# Recognition of a rhodanese-like protein by a helical minibinder

The surface covered by the binder combined an exposed tryptophan, a methionine and a tyrosine with a scattering of acidic and basic side chains, spread over helices and the loops between them. It belonged to the target, a rhodanese-like domain-containing protein from Pseudomonadota. All structures and changes in binding described here were computed, and none was checked by experiment.

Target sequence: MKTFKEIVAEASKTITELMPWDVDERKKANEDLMIVDIREECEFSRFHIKGSMLVPRGILESACEEEYEDAIADLVDGRDKEIVVICRSGLRSVLGTQMLQIMGFKNVSSMKTGLRGWNDYELPLYDLKQNVLDPDDVDEMLKAGFCSAFMHPDRRTIIA

Starting binder, 80 residues: NSGKKYTEEELIAILKEPVKEKAVNVIDVYYILREQYGSKEAGREKLLELLKYLPPKAYKEALEVVERFFKLPKGGRRNR

Predicted starting complex, target first:
Amino acid sequence: MKTFKEIVAEASKTITELMPWDVDERKKANEDLMIVDIREECEFSRFHIKGSMLVPRGILESACEEEYEDAIADLVDGRDKEIVVICRSGLRSVLGTQMLQIMGFKNVSSMKTGLRGWNDYELPLYDLKQNVLDPDDVDEMLKAGFCSAFMHPDRRTIIA
Amino acid sequence: NSGKKYTEEELIAILKEPVKEKAVNVIDVYYILREQYGSKEAGREKLLELLKYLPPKAYKEALEVVERFFKLPKGGRRNR
Repeated sequence: MKTFKEIVAEASKTITELMPWDVDERKKANEDLMIVDIREECEFSRFHIKGSMLVPRGILESACEEEYEDAIADLVDGRDKEIVVICRSGLRSVLGTQMLQIMGFKNVSSMKTGLRGWNDYELPLYDLKQNVLDPDDVDEMLKAGFCSAFMHPDRRTIIA
Repeated sequence: NSGKKYTEEELIAILKEPVKEKAVNVIDVYYILREQYGSKEAGREKLLELLKYLPPKAYKEALEVVERFFKLPKGGRRNR
């Protein structure tokens, strides 16, 4: 049996990882850089990199193929685009990057450290209203683990 | 979040592993230490202490990563 960290460690040997400063430089150099955020919607809505695309990990594969209802046009046509996959701490994004490589994405990388490192390096993060956030406020939100432990019942609207 | 507690020997071994990019291991160890010691400052200070167990070339490379990540004063790079 392999643990989550063991699987990530194995996958990291076959994918490219970038530090936040590498991603920042590439974002400035390439207007068409796609930053794919594979966190949950409730995490993304609290803070995210400006211009990043929310594609939760659970739909990542189907989002890349036109035949599925989850399909996202920029991913369906994105095999040749430069893509950086991100998450909270840089672990889930390694597996997401590996999956995209298997699916034929030619220039895909994972951001090491995730948004924790992005914020600790003091690169900007935004809310849904496009306000830049104070890094200390983001740091507190990162500690809370809010979405996984404290989701308000009213936000779990399920259509039976 | 791992919840696992690492010993200093385990962390030094991680710092010594041959990897594609040194930044990967150094910052991984920082986040482990930050969790175990309870603050960014304590984690950084402990990381700098553990780096001293590295061979001189590896120490210098790891220190450069730390200085960049934490945006430390560059004037201290010409060490004595």

In the starting model, the binder's second helix lay against target Met19, Lys112, Thr113 and Arg116, while its fourth helix covered target Trp21. Binder Arg34 and Lys40 both reached an acidic pair on the target, Asp120 and Asp139. Each mutant was made from the best design so far, the incumbent, and compared with it.

(1) Val65Ile, in the binder's fourth helix, was predicted to leave binding essentially unchanged. Valine only grazed target Trp21, and isoleucine did the same despite its extra carbon. The starting design remained the incumbent.

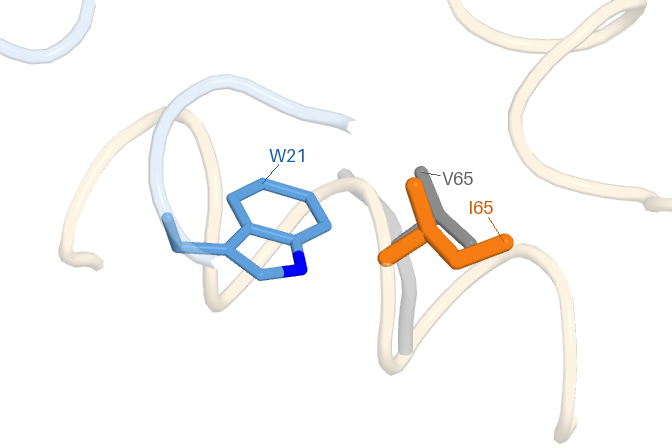
Val65Ile beside target Trp21, with the old side chain in gray, the new one in orange and the target residue in blue. The close-ups each come from a single predicted structure, whose polar contacts are dashed; the description keeps to bonds found in a majority of the models.

(2) Val24Met, in the second helix, was predicted to boost binding. Valine had rested against target Lys112; methionine kept that contact and also reached target Glu17. Charged residues have hydrocarbon stems, and a longer, flexible nonpolar side chain probably covered more of them. This mutant became the incumbent.

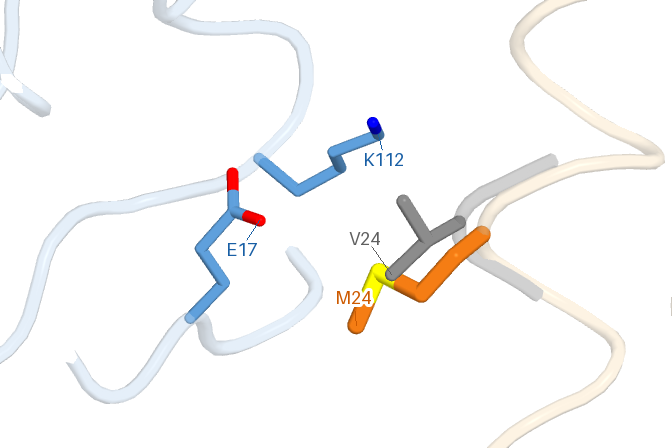
Val24Met with target Glu17 and Lys112.

(3) Phe69Arg was predicted to diminish binding greatly. From the fourth helix, phenylalanine had nestled among target Trp21, Gly117, Asp120 and Tyr121. The mutant could not be placed reliably on the target, so the contacts of arginine were unknown. Exchanging a well-packed ring for a strongly hydrated charge was the likely cost, and Phe69 was retained.

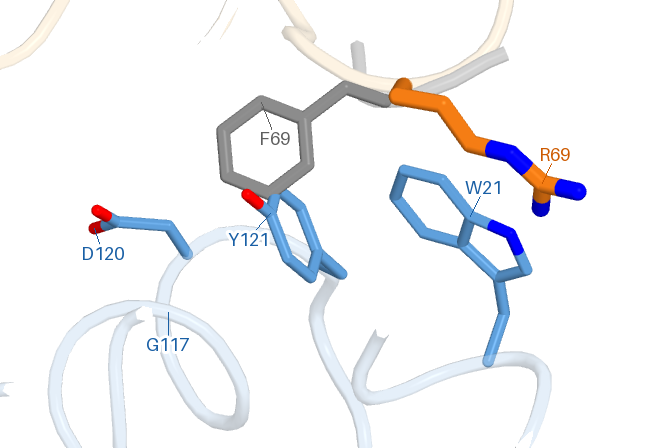
Phe69Arg with target Trp21, Gly117, Asp120 and Tyr121.

(4) With Phe69Lys, predicted binding also fell sharply. Of the ring's partners, lysine kept only target Trp21, and the binder shifted. Binder Phe70 came against Trp21, but binder Arg68 lost both that tryptophan and its salt bridge to target Glu25. Binder Arg34 parted from target Asp139 and approached the like charge of target Arg116. Taken together, the two basic substitutions suggested that the ring helped seat the whole binder. The incumbent stood.

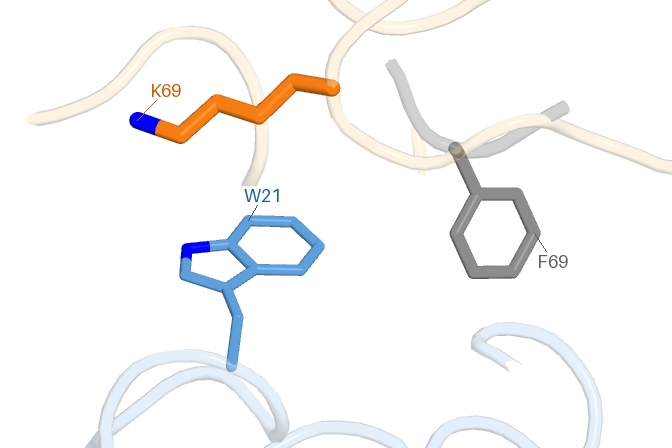
Phe69Lys with target Trp21, the old binder superimposed on the new pose.

(5) Tyr31His, in the second helix, was predicted to diminish binding severely and was set aside. Tyrosine had lain against target Thr113 and Arg116 while hydrogen-bonding to target Asp120. Histidine preserved the hydrogen bond and the Arg116 contact but no longer met Thr113. The binder moved, separating its Met24 from target Glu17 and breaking the salt bridges from its Asp28 to target Lys112 and from its Lys40 to Asp120. New contacts, binder Lys40 with target Asp136 and binder Phe69 with target Met19, did not compensate. The site apparently needed the larger ring, and a hydrogen bond alone was not enough.

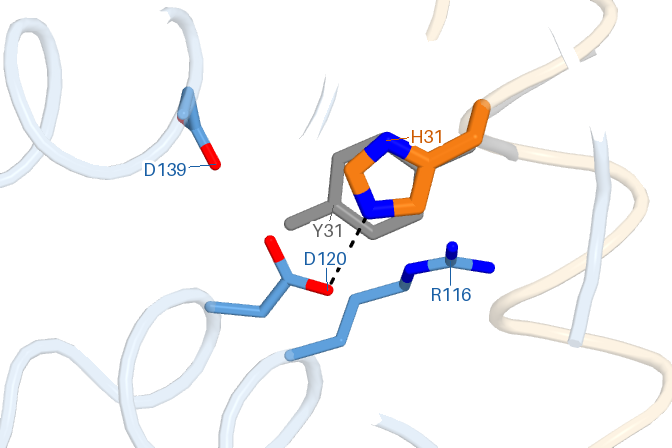
Tyr31His with target Arg116, Asp120 and Asp139, the old binder superimposed on the new pose.

(6) Lys40Glu, a charge reversal in the third helix, diminished predicted binding. Lysine had formed salt bridges with target Asp120 and Asp139, whereas glutamate found no lasting partner. The loss of those pairs, perhaps with repulsion between carboxylates, offered a ready explanation. Lys40 stayed.

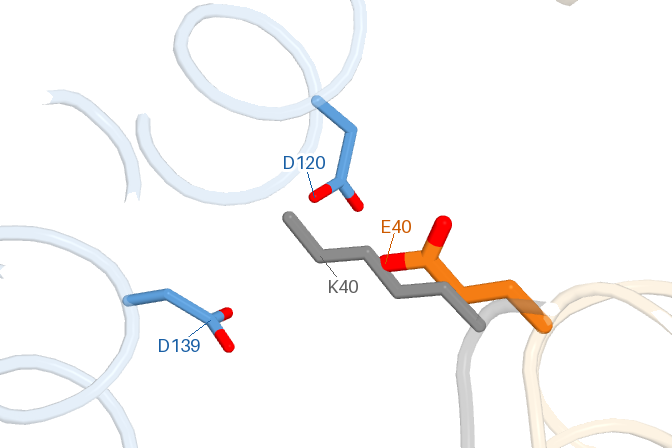
Lys40Glu with target Asp120 and Asp139.

(7) Ile27Met, in the second helix, was predicted to boost binding greatly. Isoleucine had only brushed target Met19 and Thr113, while methionine settled against both. As at binder position 24, an unbranched chain seemed to span a gap that a shorter, branched one had left open. The new incumbent carried Val24Met + Ile27Met.

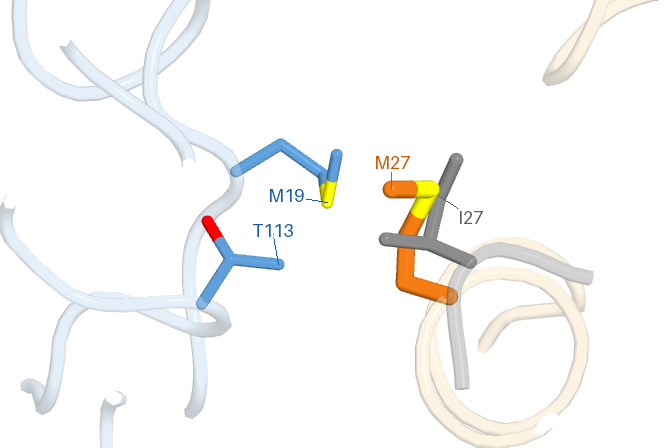
Ile27Met with target Met19 and Thr113.

(8) Arg68Phe, in the fourth helix, brought a large drop in predicted binding. Arginine had both leaned on target Trp21 and paired with target Glu25. Phenylalanine touched Trp21 and target Tyr121 but could form no salt bridge. Elsewhere, binder Ala23 and Met24 gained contacts with target Trp21 and Met19, respectively, while binder Met27 lost target Thr113 and binder Phe69 lost target Gly117. The added nonpolar contact appeared a poor exchange for the ion pair and the original packing, and the substitution was discarded.

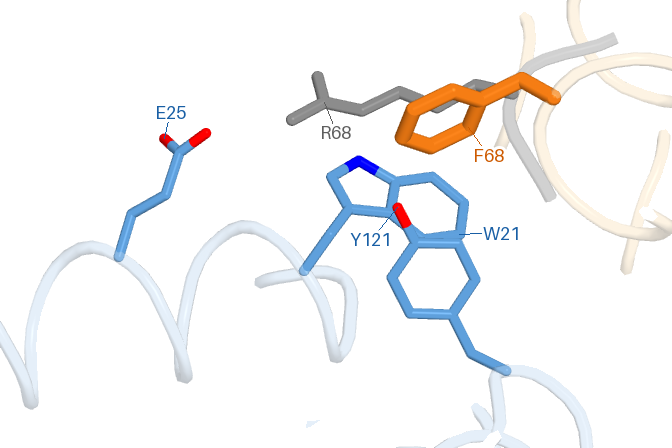
Arg68Phe with target Trp21, Glu25 and Tyr121.

(9) Arg78Val made no appreciable difference to predicted binding. The position lay in the loop at the binder's C-terminal end, where neither side chain held on to the target. The incumbent was kept.

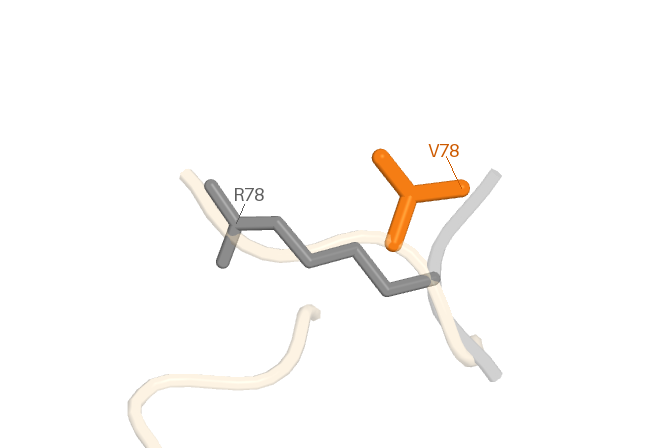
Arg78Val, with no target residue near enough to be drawn.

(10) Binding was expected to stay about the same with Tyr6Phe. The substitution removed a hydroxyl group from the binder's N-terminal loop, and neither ring engaged the target consistently. It was not adopted.

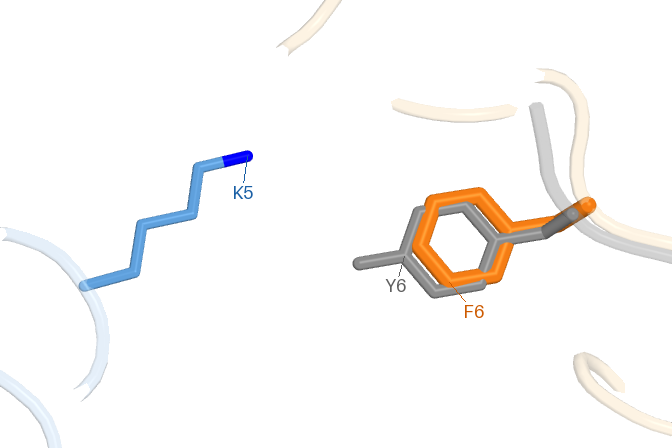
Tyr6Phe with target Lys5.

(11) Lys20Ala, in the first helix, was predicted to be neutral. Lysine had hydrogen-bonded to the backbone of target Lys13, and alanine made no persistent contact. That bond was presumably worth little, as is common where water competes for the same groups. The incumbent kept its lysine.

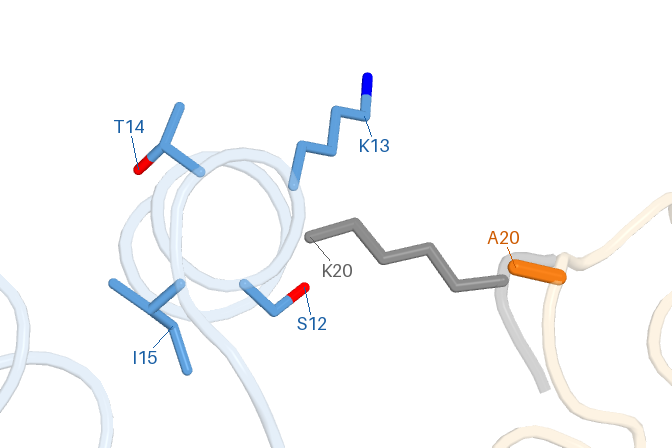
Lys20Ala with target Ser12, Lys13, Thr14 and Ile15.

(12) Pro18Ala, also in the first helix, was predicted to boost binding. Neither residue maintained contact with the target, and the differences arose elsewhere. Binder Glu21 came to rest against target Lys13, and binder Lys22 gained hydrogen bonds to the backbone and side chain of target Ser12. Meanwhile binder Ala23 and Met27 drew away from target Met19, and binder Phe69 from target Tyr121. Proline restricts the backbone, so its removal may have let the neighboring segment settle differently, although the contacts alone did not show why the trade was favorable. The incumbent now carried Pro18Ala + Val24Met + Ile27Met.

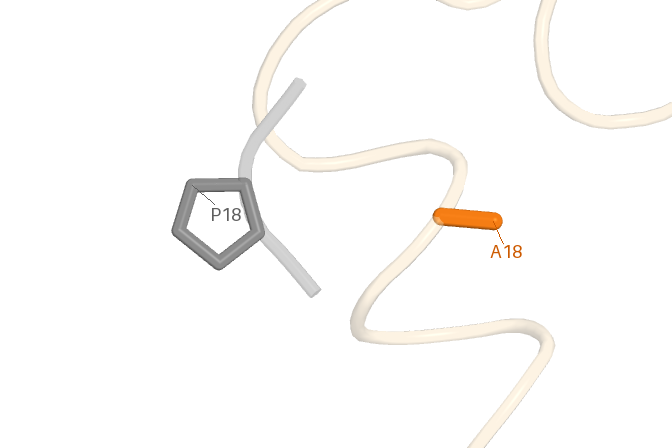
Pro18Ala, the old binder superimposed on the new pose, with no target residue near enough to be drawn.

(13) Val65Ile, made this time in the new incumbent, again left predicted binding about level. Valine by now lay properly against target Trp21, and so did isoleucine. The larger side chain seemed to add nothing useful in either background, and valine remained.

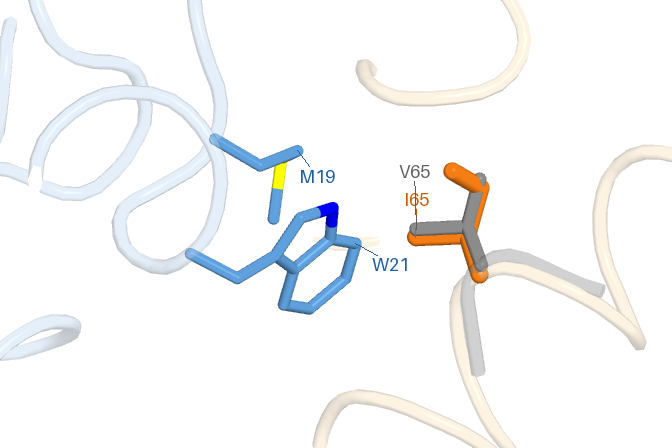
Val65Ile with target Met19 and Trp21.

(14) Glu35Asp, in the second helix, was predicted neither to boost nor to diminish binding noticeably. Glutamate had lacked a regular partner, while the shorter aspartate formed a salt bridge with target Arg116. The attraction may have been offset by the cost of stripping water from both charges. The substitution was not carried forward.

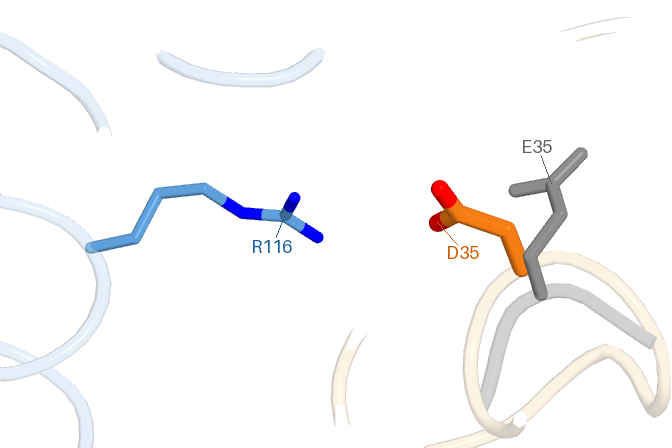
Glu35Asp with target Arg116.

(15) Ala58Pro, in the fourth helix, had little effect on computed binding. Neither residue had a sustained contact with the target. Proline often disturbs a helix, but no penalty to binding was evident in the model, and the incumbent was unchanged.

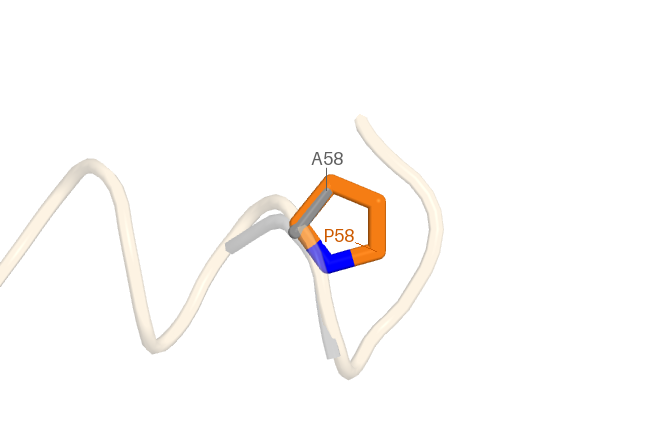
Ala58Pro, with no target residue near enough to be drawn.

(16) Arg34Ala, in the second helix, was predicted to leave binding much as it was. Alanine gave up arginine's salt bridges to target Asp120 and Asp139. Binder Lys40, however, still paired with both and now also pressed against Asp120, which may have made the arginine dispensable. With nothing gained, Arg34 was retained.

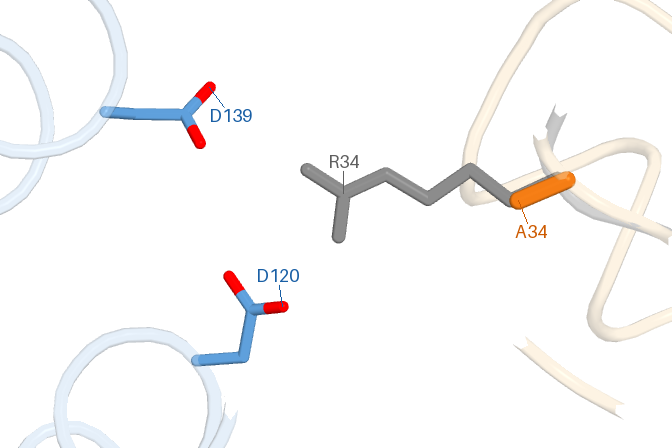
Arg34Ala with target Asp120 and Asp139.

The best design overall was Pro18Ala + Val24Met + Ile27Met. It was predicted to bind far better than the starting design, and its interface was modeled with confidence.

Final binder sequence: NSGKKYTEEELIAILKEAVKEKAMNVMDVYYILREQYGSKEAGREKLLELLKYLPPKAYKEALEVVERFFKLPKGGRRNR

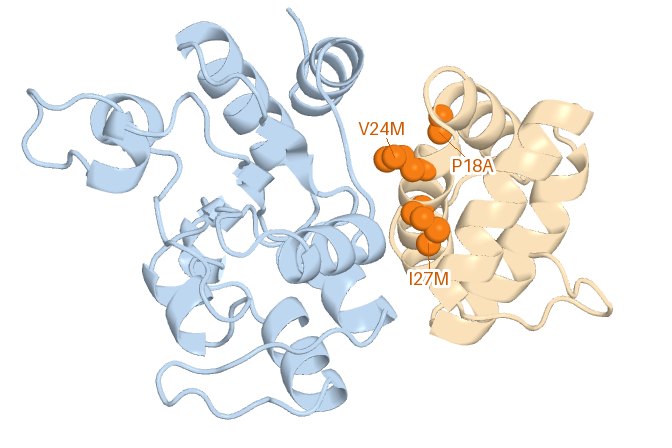
The final complex, with the target in pale blue, the binder in pale orange and the side chains introduced by Pro18Ala + Val24Met + Ile27Met as orange spheres.

Against this target, the predictions favored a binder built around two large aromatic residues. Binder Phe69 fitted against target Trp21, Gly117 and Asp120, and binder Tyr31 covered target Thr113 and Arg116 while hydrogen-bonding to Asp120. They also favored basic side chains facing the target's acids: binder Lys40 for Asp120 and Asp139, and binder Arg68 for Glu25 and the adjacent Trp21.

Along the binder's second helix, methionine was preferred to the branched residues it replaced. In the final model, binder Met24 covered target Glu17, Met19 and Lys112, and binder Met27 lay on target Thr113. Alanine was preferred to proline at binder position 18, probably through an indirect effect. The substitutions tried at binder positions 6, 20, 34, 35, 58, 65 and 78 mattered little, even when a salt bridge or hydrogen bond came or went. The changes that the predictions counseled against were a basic residue at binder position 69, the smaller histidine ring at 31, an acid at 40 and phenylalanine in place of the arginine at 68.